Side-chain replacements in a minibinder against a Mut7-C RNAse domain-containing protein

The target was a Mut7-C RNAse domain-containing protein from Bacteria candidate phyla.

Target sequence: MKFICNGMLGKLCKLLRTCGIDTSYSNEGMALLLLARKEQRVILTRNTQLKDKQNVLFLELSDPREQLKNVIEHYKLHTDIHLFSRCIECNTELRHVRKTSIKGKVPYFTYKNFQEFAQCPQCGRVYWKGSHYKNMLREIEEVIKPDNCK

Starting binder sequence: MITIKFEYKSVEELSKLAKELLKGMPSREDLLKFRSIFKYYAKKAKNPEVKKYFQERAEDMEILLEYV

Predicted starting complex, target first:
């Protein structure tokens, strides 16, 4: 399932991409609606004029973490979450790369202490499973954690 | 119903106007007006690529009308 975020949903867009979910971003007014139709994307919006329209999820809460929970629960995306798989800036799928190929492209500490790297083929940004990844994983698990204690 | 008087517009001028329209939040009236304009120019076009271009722009207006 693919999404498009409008306007003020930039943080949500990056969170969805962090989850490995294909999410486009557009702030070009009505052009977003045409792009969503063309690419078969669900529209995520806070625009009340689009509430209850075809293929739209209206997001009432402003907190990006609550918005992420809403999207994942509404579309039942729990099994579609793949961290470390998608560029948060370009929305492209990451490629696993050999450590030697990214030497000099990450801080020395990172190069010495990590063995698995992924890279965006479009912008060249490098990703690894460091503290940022672990914090993101924990944050996402808290957001999508079912209420199994209740 | 609004009667639209057509003035001569080049394909380039109409394309620019359509792009500017889509950057904002056009009213239903604007969408109906541009749909009529694009349908008119699609009917008049002799070049098949120009005709297809305007047919697609009219269909874009139909899609957007679902959301206003």
């Amino acid at each position: 399932m693919k999404f498009i975020c409008n306007g003020m949903l930039g943080k949500l867009c990056k969170l969805l991409r962090t989850c490995g979910i294909d999410t486009s971003y557009s702030n070009e007014g009505m052009a977003l609606l045409l792009l969503a139709r063309k690419e078969q994307r669900v529209i995520l919006t806070r625009n009340t004029q689009l509430k209850d329209k075809q293929n739209v999820l209206f997001l009432e809460l402003s907190d990006p973490r609550e918005q992420l929970k809403n999207v994942i629960e509404h579309y039942k995306l729990h099994t579609d979450i793949h961290l470390f798989s998608r560029c948060i800036e370009c929305n492209t799928e990451l490629r696993h790369v050999r450590k030697t190929s990214i030497k000099g492209k990450v801080p020395y500490f990172t190069y010495k202490n990590f063995q698995e790297f992924a890279q965006c083929p479009q912008c060249g940004r490098v990703y690894w499973k460091g503290s940022h990844y672990k914090n993101m994983l924990r944050e996402i698990e808290e957001v999508i954690k079912p209420d199994n204690c209740k | 119903m609004i009667t639209i008087k057509f003035e001569y517009k080049s394909v380039e001028e109409l394309s620019k106007l359509a792009k500017e329209l889509l950057k904002g939040m056009p009213s239903r009236e604007d969408l109906l007006k541009f749909r009529s304009i694009f349908k008119y120019y699609a009917k008049k076009a002799k070049n098949p690529e120009v005709k297809k271009y305007f047919q697609e722009r009219a269909e874009d207006m139909e899609i957007l009308l679902e959301y206003v």

All structures and effects on binding described here were predicted by computation, and none was measured at the bench.

Round 1 made the replacements Asp60→Met/Tyr67→Lys in the binder's third helix. The predicted effect was strongly negative. In the starting design, Asp60 had rested against target Leu34. Tyr67 had lain against target Leu33, Ile43, Leu50 and Lys53, with hydrogen bonds to Arg37 and the backbone of Gln54. The variant could not be placed reliably on the target, so its contacts were unknown. Lysine lacks the broad ring that suits such a largely nonpolar patch, and it would bring a positive charge near Arg37 and Lys53. That made it a plausible cause, although the two replacements were not separated. The starting design was kept.

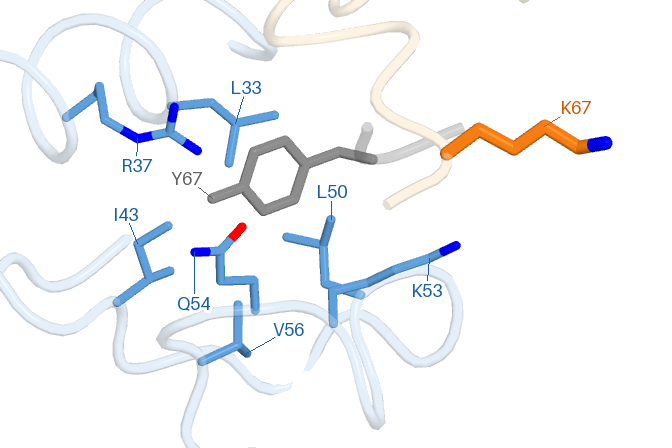
Tyr67→Lys, laid onto the earlier design's pose near target Leu33, Arg37, Ile43, Leu50 and Lys53, with the old side chain in gray, the new one in orange and target residues in blue. Only one of the repeated predictions is pictured each time, with dashes for its possible hydrogen bonds; the text follows the consensus of the predictions, so the two can differ.

Round 2 tried Leu64→Asn, also in the third helix, and the modelled interface deteriorated sharply. Leu64 had sat against target Met30, Leu33 and Leu34, a hydrophobic face of one helix. With asparagine, no dependable binding arrangement emerged. An amide needs hydrogen-bond partners to make up for the water it sheds, and these side chains probably had little to offer it.

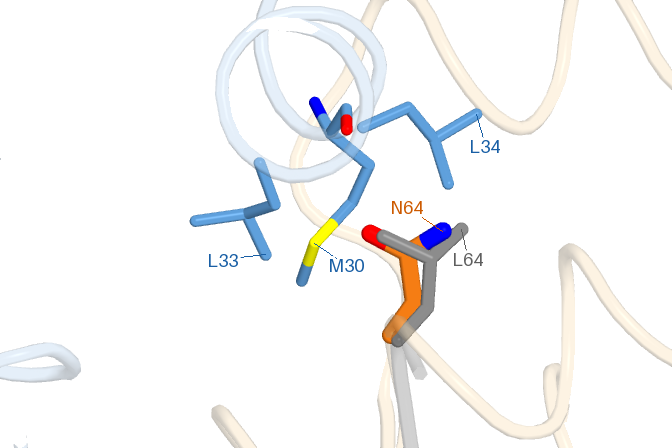
Leu64→Asn beside target Met30, Leu33 and Leu34.

In round 3, Leu22→Lys/Lys23→Pro at the end of the binder's first helix gave a predicted loss. Leu22 had formed backbone-to-backbone hydrogen bonds with target Met30 and Ala31 and had touched Leu34, while Lys23 only grazed Gly29. The variant's position on the target was uncertain. Lysine may have been a poor neighbour for Leu34, or proline, with its restricted geometry and missing backbone NH, may have distorted the hydrogen-bonding segment. The round could not distinguish these explanations.

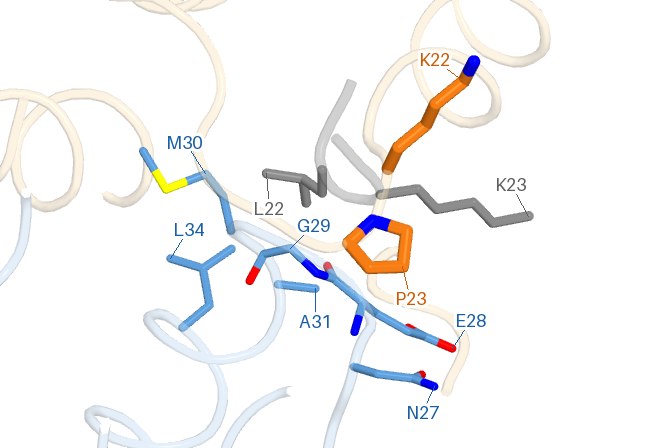
Leu22→Lys/Lys23→Pro, laid onto the earlier design's pose near target Gly29, Met30, Ala31 and Leu34.

Round 4 introduced Met25→Val in the loop after the first helix. The predicted effect was neutral. Methionine had lain against target Gly29 and Met30, whereas the shorter valine made no lasting contact. The backbone hydrogen bonds from binder Leu22 to target Ala31 and from binder Gly24 to target Met30 also disappeared. The contacts did not explain why this cost so little, though the result suggested that methionine had been contributing only modestly. The starting design remained the best design so far.

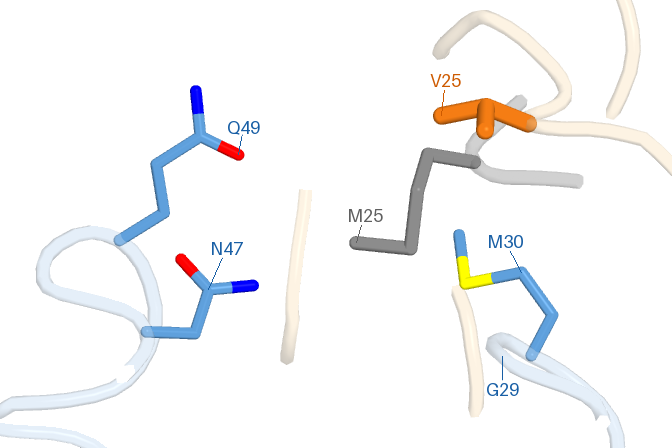
Met25→Val near target Gly29, Met30, Asn47 and Gln49.

Round 5 tested Leu64→Arg, and a large predicted loss followed. Leucine's fit against target Met30, Leu33 and Leu34 gave way to a complex with no trustworthy arrangement. Arginine has a nonpolar stem, but it ends in a bulky charged group that is costly to bury. Together with the asparagine result, this suggested that the site tolerated polar groups poorly, whether charged or not.

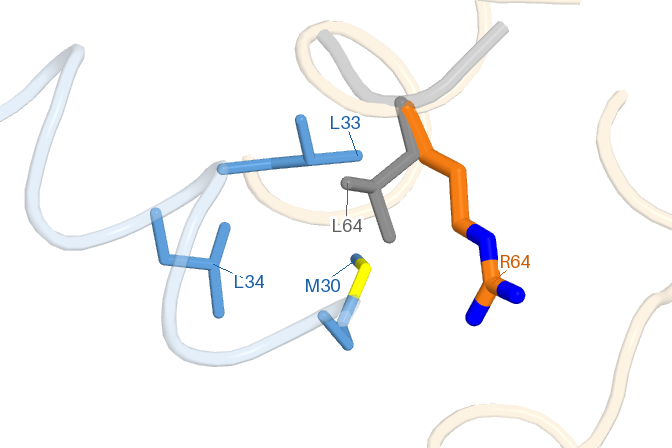
Leu64→Arg beside target Met30, Leu33 and Leu34.

With Pro26→Ala in round 6, the modelled interface improved. Proline, in the binder's loop, had pressed against target Met30, and alanine only brushed it. Binder Lys23 gained a backbone-to-backbone hydrogen bond with target Gly29. Meanwhile binder Leu22 lost contact with target Leu34, binder Met25 lost contact with Gly29, and binder Tyr67 lost its hydrogen bond to the Gln54 backbone. The gain was therefore not a matter of more extensive contact. Removing the proline ring may have let the loop settle more comfortably against the target backbone. Ala26 was carried forward in the best design so far.

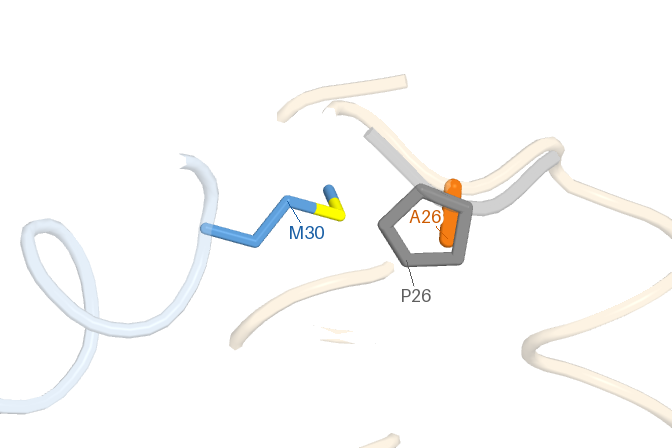
Pro26→Ala next to target Met30.

Round 7 made the replacement Lys5→Asn, which left the modelled interface essentially unchanged. Neither residue at this position in the binder's first helix made sustained contact with the target. Removing a charge away from the binding surface apparently mattered little, and Lys5 was retained.

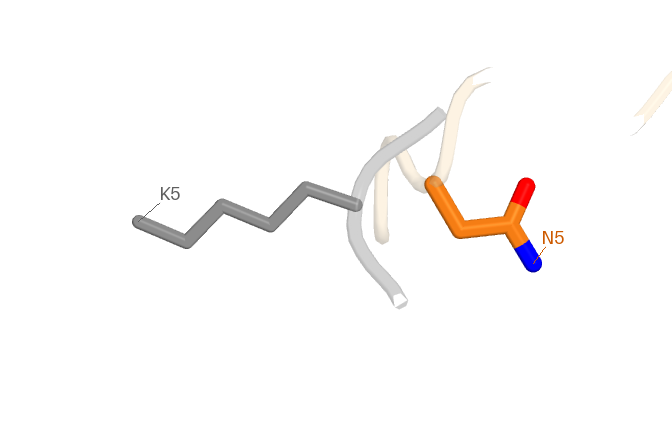
Lys5→Asn, with no target residue close enough to be drawn.

In round 8, Glu29→Lys in the binder's second helix brought neither a predicted gain nor a loss. The position had no persistent contact with the target before or after the charge reversal. The backbone hydrogen bond between binder Lys23 and target Gly29 disappeared, which cautioned against crediting that bond alone for the gain in round 6. The replacement was not adopted.

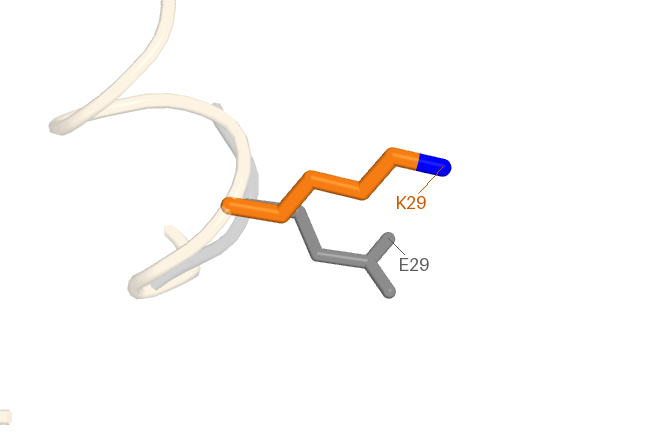
Glu29→Lys, with no target residue within drawing range.

Round 9 combined Gly24→Lys in the loop with Leu64→Met in the third helix. The modelled interface deteriorated markedly. Gly24 had formed a backbone hydrogen bond with target Met30, which lysine merely skimmed. Met64 still lay against target Met30 and Leu34 but lost leucine's contact with Leu33. New contacts, from binder Leu22 to target Ala31 and Leu34 and from binder Met25 to target Gly29, did not compensate.

Glycine allows backbone angles that are unfavourable for other residues, so lysine may have strained the loop. Flexible, unbranched methionine may also have fitted less snugly than leucine. Neither replacement was tried alone, and the same Gly24 hydrogen bond had vanished without cost in round 4, so the cause remained open. Both were dropped.

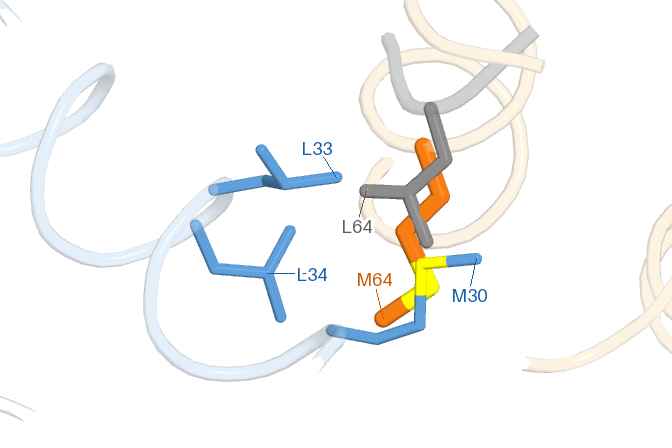
Leu64→Met beside target Met30, Leu33 and Leu34.

Round 10 tried Met25→Trp, and the predicted effect was positive. In the best design so far, methionine had touched only target Met30. Tryptophan kept that contact and extended to Gly29, Leu33 and Leu50. Its large, flat ring probably covered nonpolar surface that neither methionine nor valine could reach, which would also explain why exchanging those two had made little difference. Since binder Tyr67 also met Leu33 and Leu50, the loop and the third helix now shared one hydrophobic patch. Trp25 joined Ala26 in the best design so far.

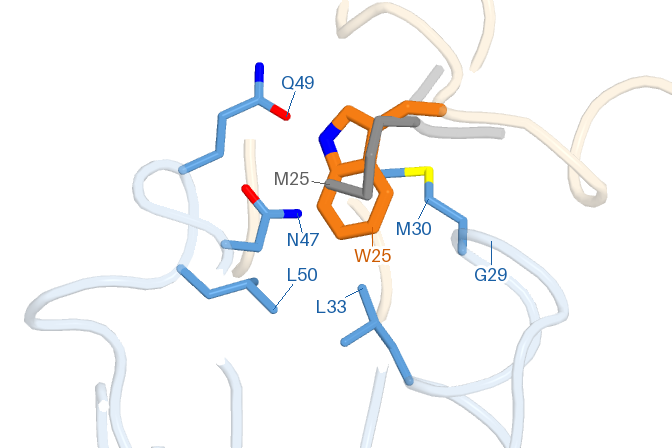
Met25→Trp among target Gly29, Met30, Leu33 and Leu50.

Round 11 paired Ala18→Tyr/Leu22→Ile in the first helix and produced a predicted gain. Ala18 had made no regular contact with the target, and tyrosine reached just to the edge of target Leu34. Ile22 preserved the backbone hydrogen bonds with target Met30 and Ala31, but it rested on Ala31 and Leu34, where leucine had by then been resting on Met30. The pair may have covered the nonpolar surface around Leu34 more fully, although the gain could not be assigned to either residue. Both were carried forward, alongside Trp25 and Ala26.

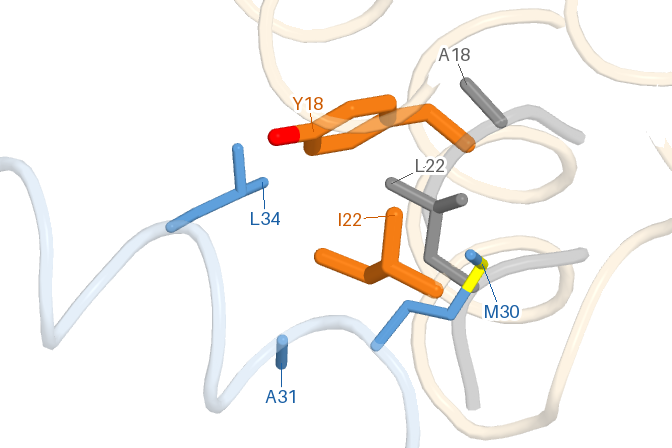
Ala18→Tyr/Leu22→Ile near target Met30, Ala31 and Leu34.

For round 12, the replacements were Asp60→Trp/Glu66→Gln in the third helix. The predicted effect was negative. Trp60 lay against target Leu34, as aspartate had, and found no new partner despite its size. Glu66 had formed a salt bridge with target Arg37, whereas glutamine only lightly touched Arg37 and Lys53. Binder Tyr67 also lost its hydrogen bond to Arg37. Glutamine has nearly the shape of glutamate but no charge, so a weaker hold on the arginine was a reasonable explanation. A cost from the bulky tryptophan could not be excluded. Asp60 and Glu66 stayed.

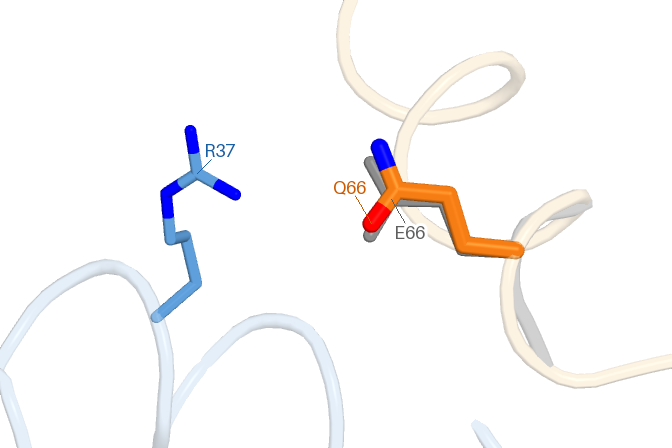
Glu66→Gln beside target Arg37.

Round 13 tested Arg28→Lys/Ile37→Thr in the binder's second helix, and the modelled interface held steady. Neither position engaged the target consistently, with the old residues or the new. The first replacement conserved a positive charge and the second made a branched side chain smaller and more polar, both away from the contact surface. The pair was not kept.

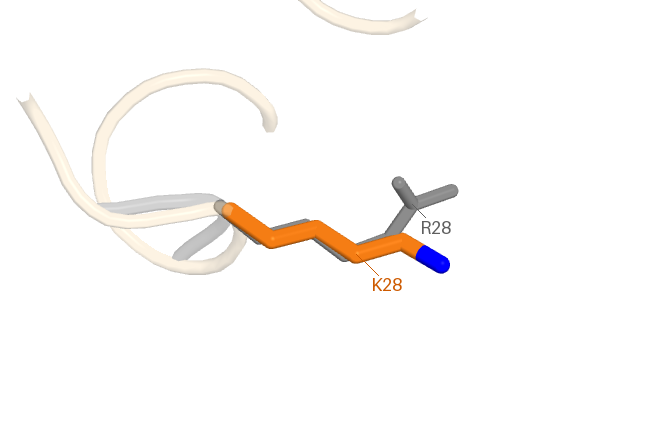
Arg28→Lys, with no target residue near enough to be shown.

In round 14, the binder's Ile37→Thr was tried alone, with no appreciable predicted effect. Threonine, like isoleucine, made no stable contact with the target. This indicated that the previous round had probably not hidden a gain and a loss that cancelled. The best design so far was unchanged.

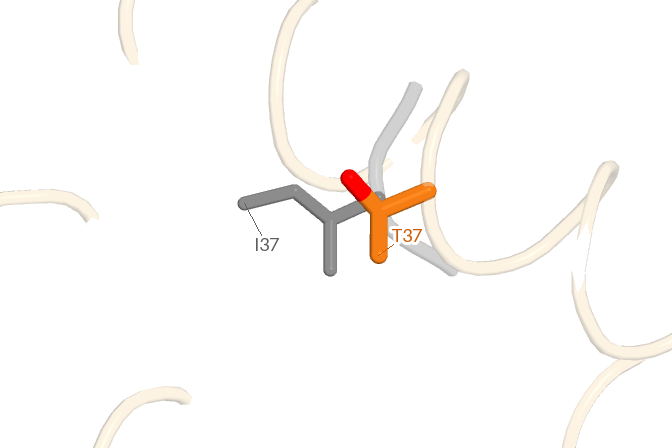
Ile37→Thr in the binder, with no target residue close enough to be drawn.

Round 15 made the replacement Leu64→Val, and the outcome was a predicted loss. Valine touched the same target residues as leucine, Met30, Leu33 and Leu34, and binder Ile22 and Ala26 even gained contact with Met30. The contacts alone therefore did not account for the result. Valine is shorter and less favourable in a helix, so it may have filled the space less well or weakened the third helix. Its loss was milder than the earlier ones with asparagine and arginine, consistent with a site that needed nonpolar chemistry and also leucine's size and shape. Leu64 was retained.

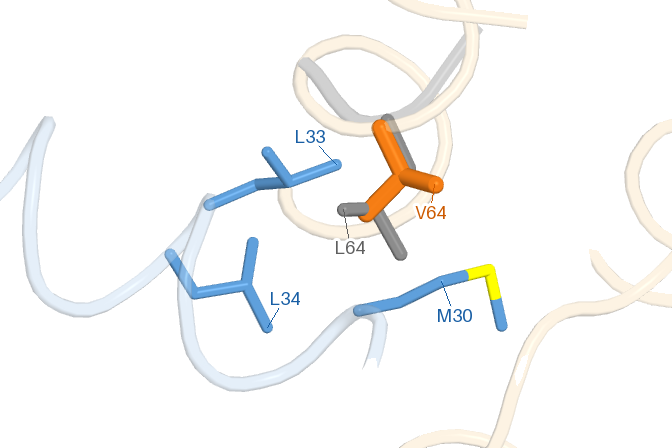
Leu64→Val beside target Met30, Leu33 and Leu34.

Round 16 introduced Lys46→Thr in a loop of the binder. The predicted effect was negligible. Neither lysine nor threonine maintained contact with the target, so there was no evident interaction to gain or lose, and the replacement was set aside.

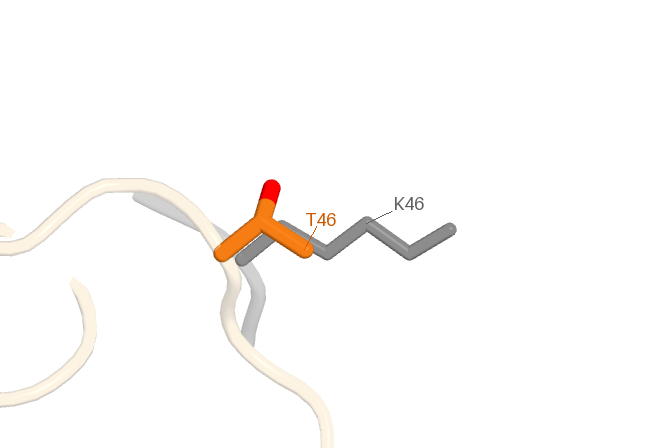
Lys46→Thr, with no target residue within drawing range.

Round 17 tried Ile2→Leu, and the modelled interface stayed much as it was. This exchange of similar hydrophobic residues lay at the start of the binder's first helix, where neither had a lasting contact with the target. It was not carried forward.

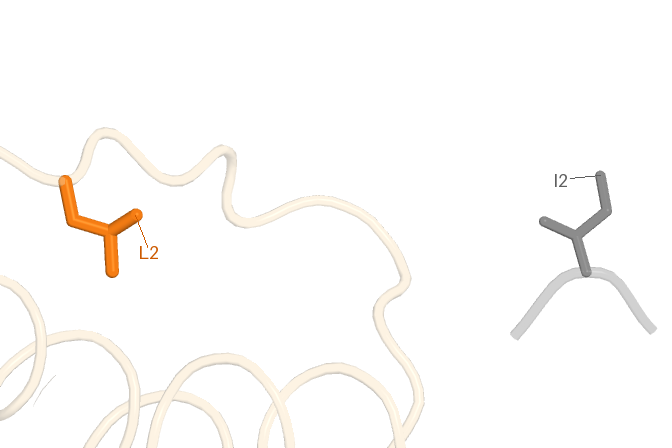
Ile2→Leu, with the old binder laid onto the new pose and no target residue close enough to be drawn.

The best design overall was the one from round 11, carrying Ala18→Tyr/Leu22→Ile/Met25→Trp/Pro26→Ala. It showed a large predicted gain over the starting design, and its interface was modelled with confidence.

Final binder sequence: MITIKFEYKSVEELSKLYKELIKGWASREDLLKFRSIFKYYAKKAKNPEVKKYFQERAEDMEILLEYV

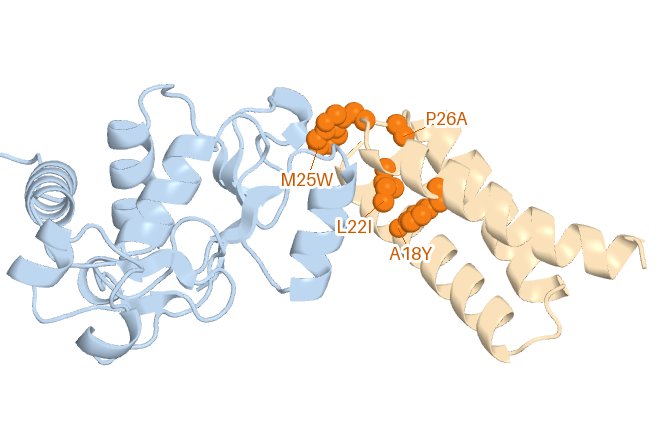
The whole final complex, with the target in pale blue, the binder in pale orange and the side chains that differ from the start as orange spheres.

Taken together, the predictions favoured a binder that covered the target's hydrophobic surface at Met30, Leu33, Leu34 and Leu50 with well-fitted nonpolar side chains. The clearest preferences were for leucine at binder position 64 and a large aromatic residue, tryptophan, at 25. Tyr18 and Ile22 were favoured as a pair near target Ala31 and Leu34. Binder Tyr67 spanned target Leu33, Ile43, Leu50 and Lys53, though it was never replaced alone. Binder Leu31 on target Met30 and binder Ile63 on target Leu34 and Arg37 also contributed contacts but went untested.

At the edges of that surface, the best-performing design paired the backbone of binder residues 22 to 24 with that of target Gly29, Met30 and Ala31, and alanine was favoured over proline at binder position 26. It also met target Arg37 with a negative charge from Glu66 and a hydrogen bond from Tyr67, with Asp60 kept beside target Leu34.

The predictions argued against polar, charged or undersized residues at binder position 64. With less certainty, because these came in pairs, they disfavoured lysine at 22, 24 or 67, proline at 23, methionine at 60 or 64, tryptophan at 60 and loss of the charge at 66. The replacements tried away from the interface, at binder positions 2, 5, 28, 29, 37 and 46, offered no predicted benefit.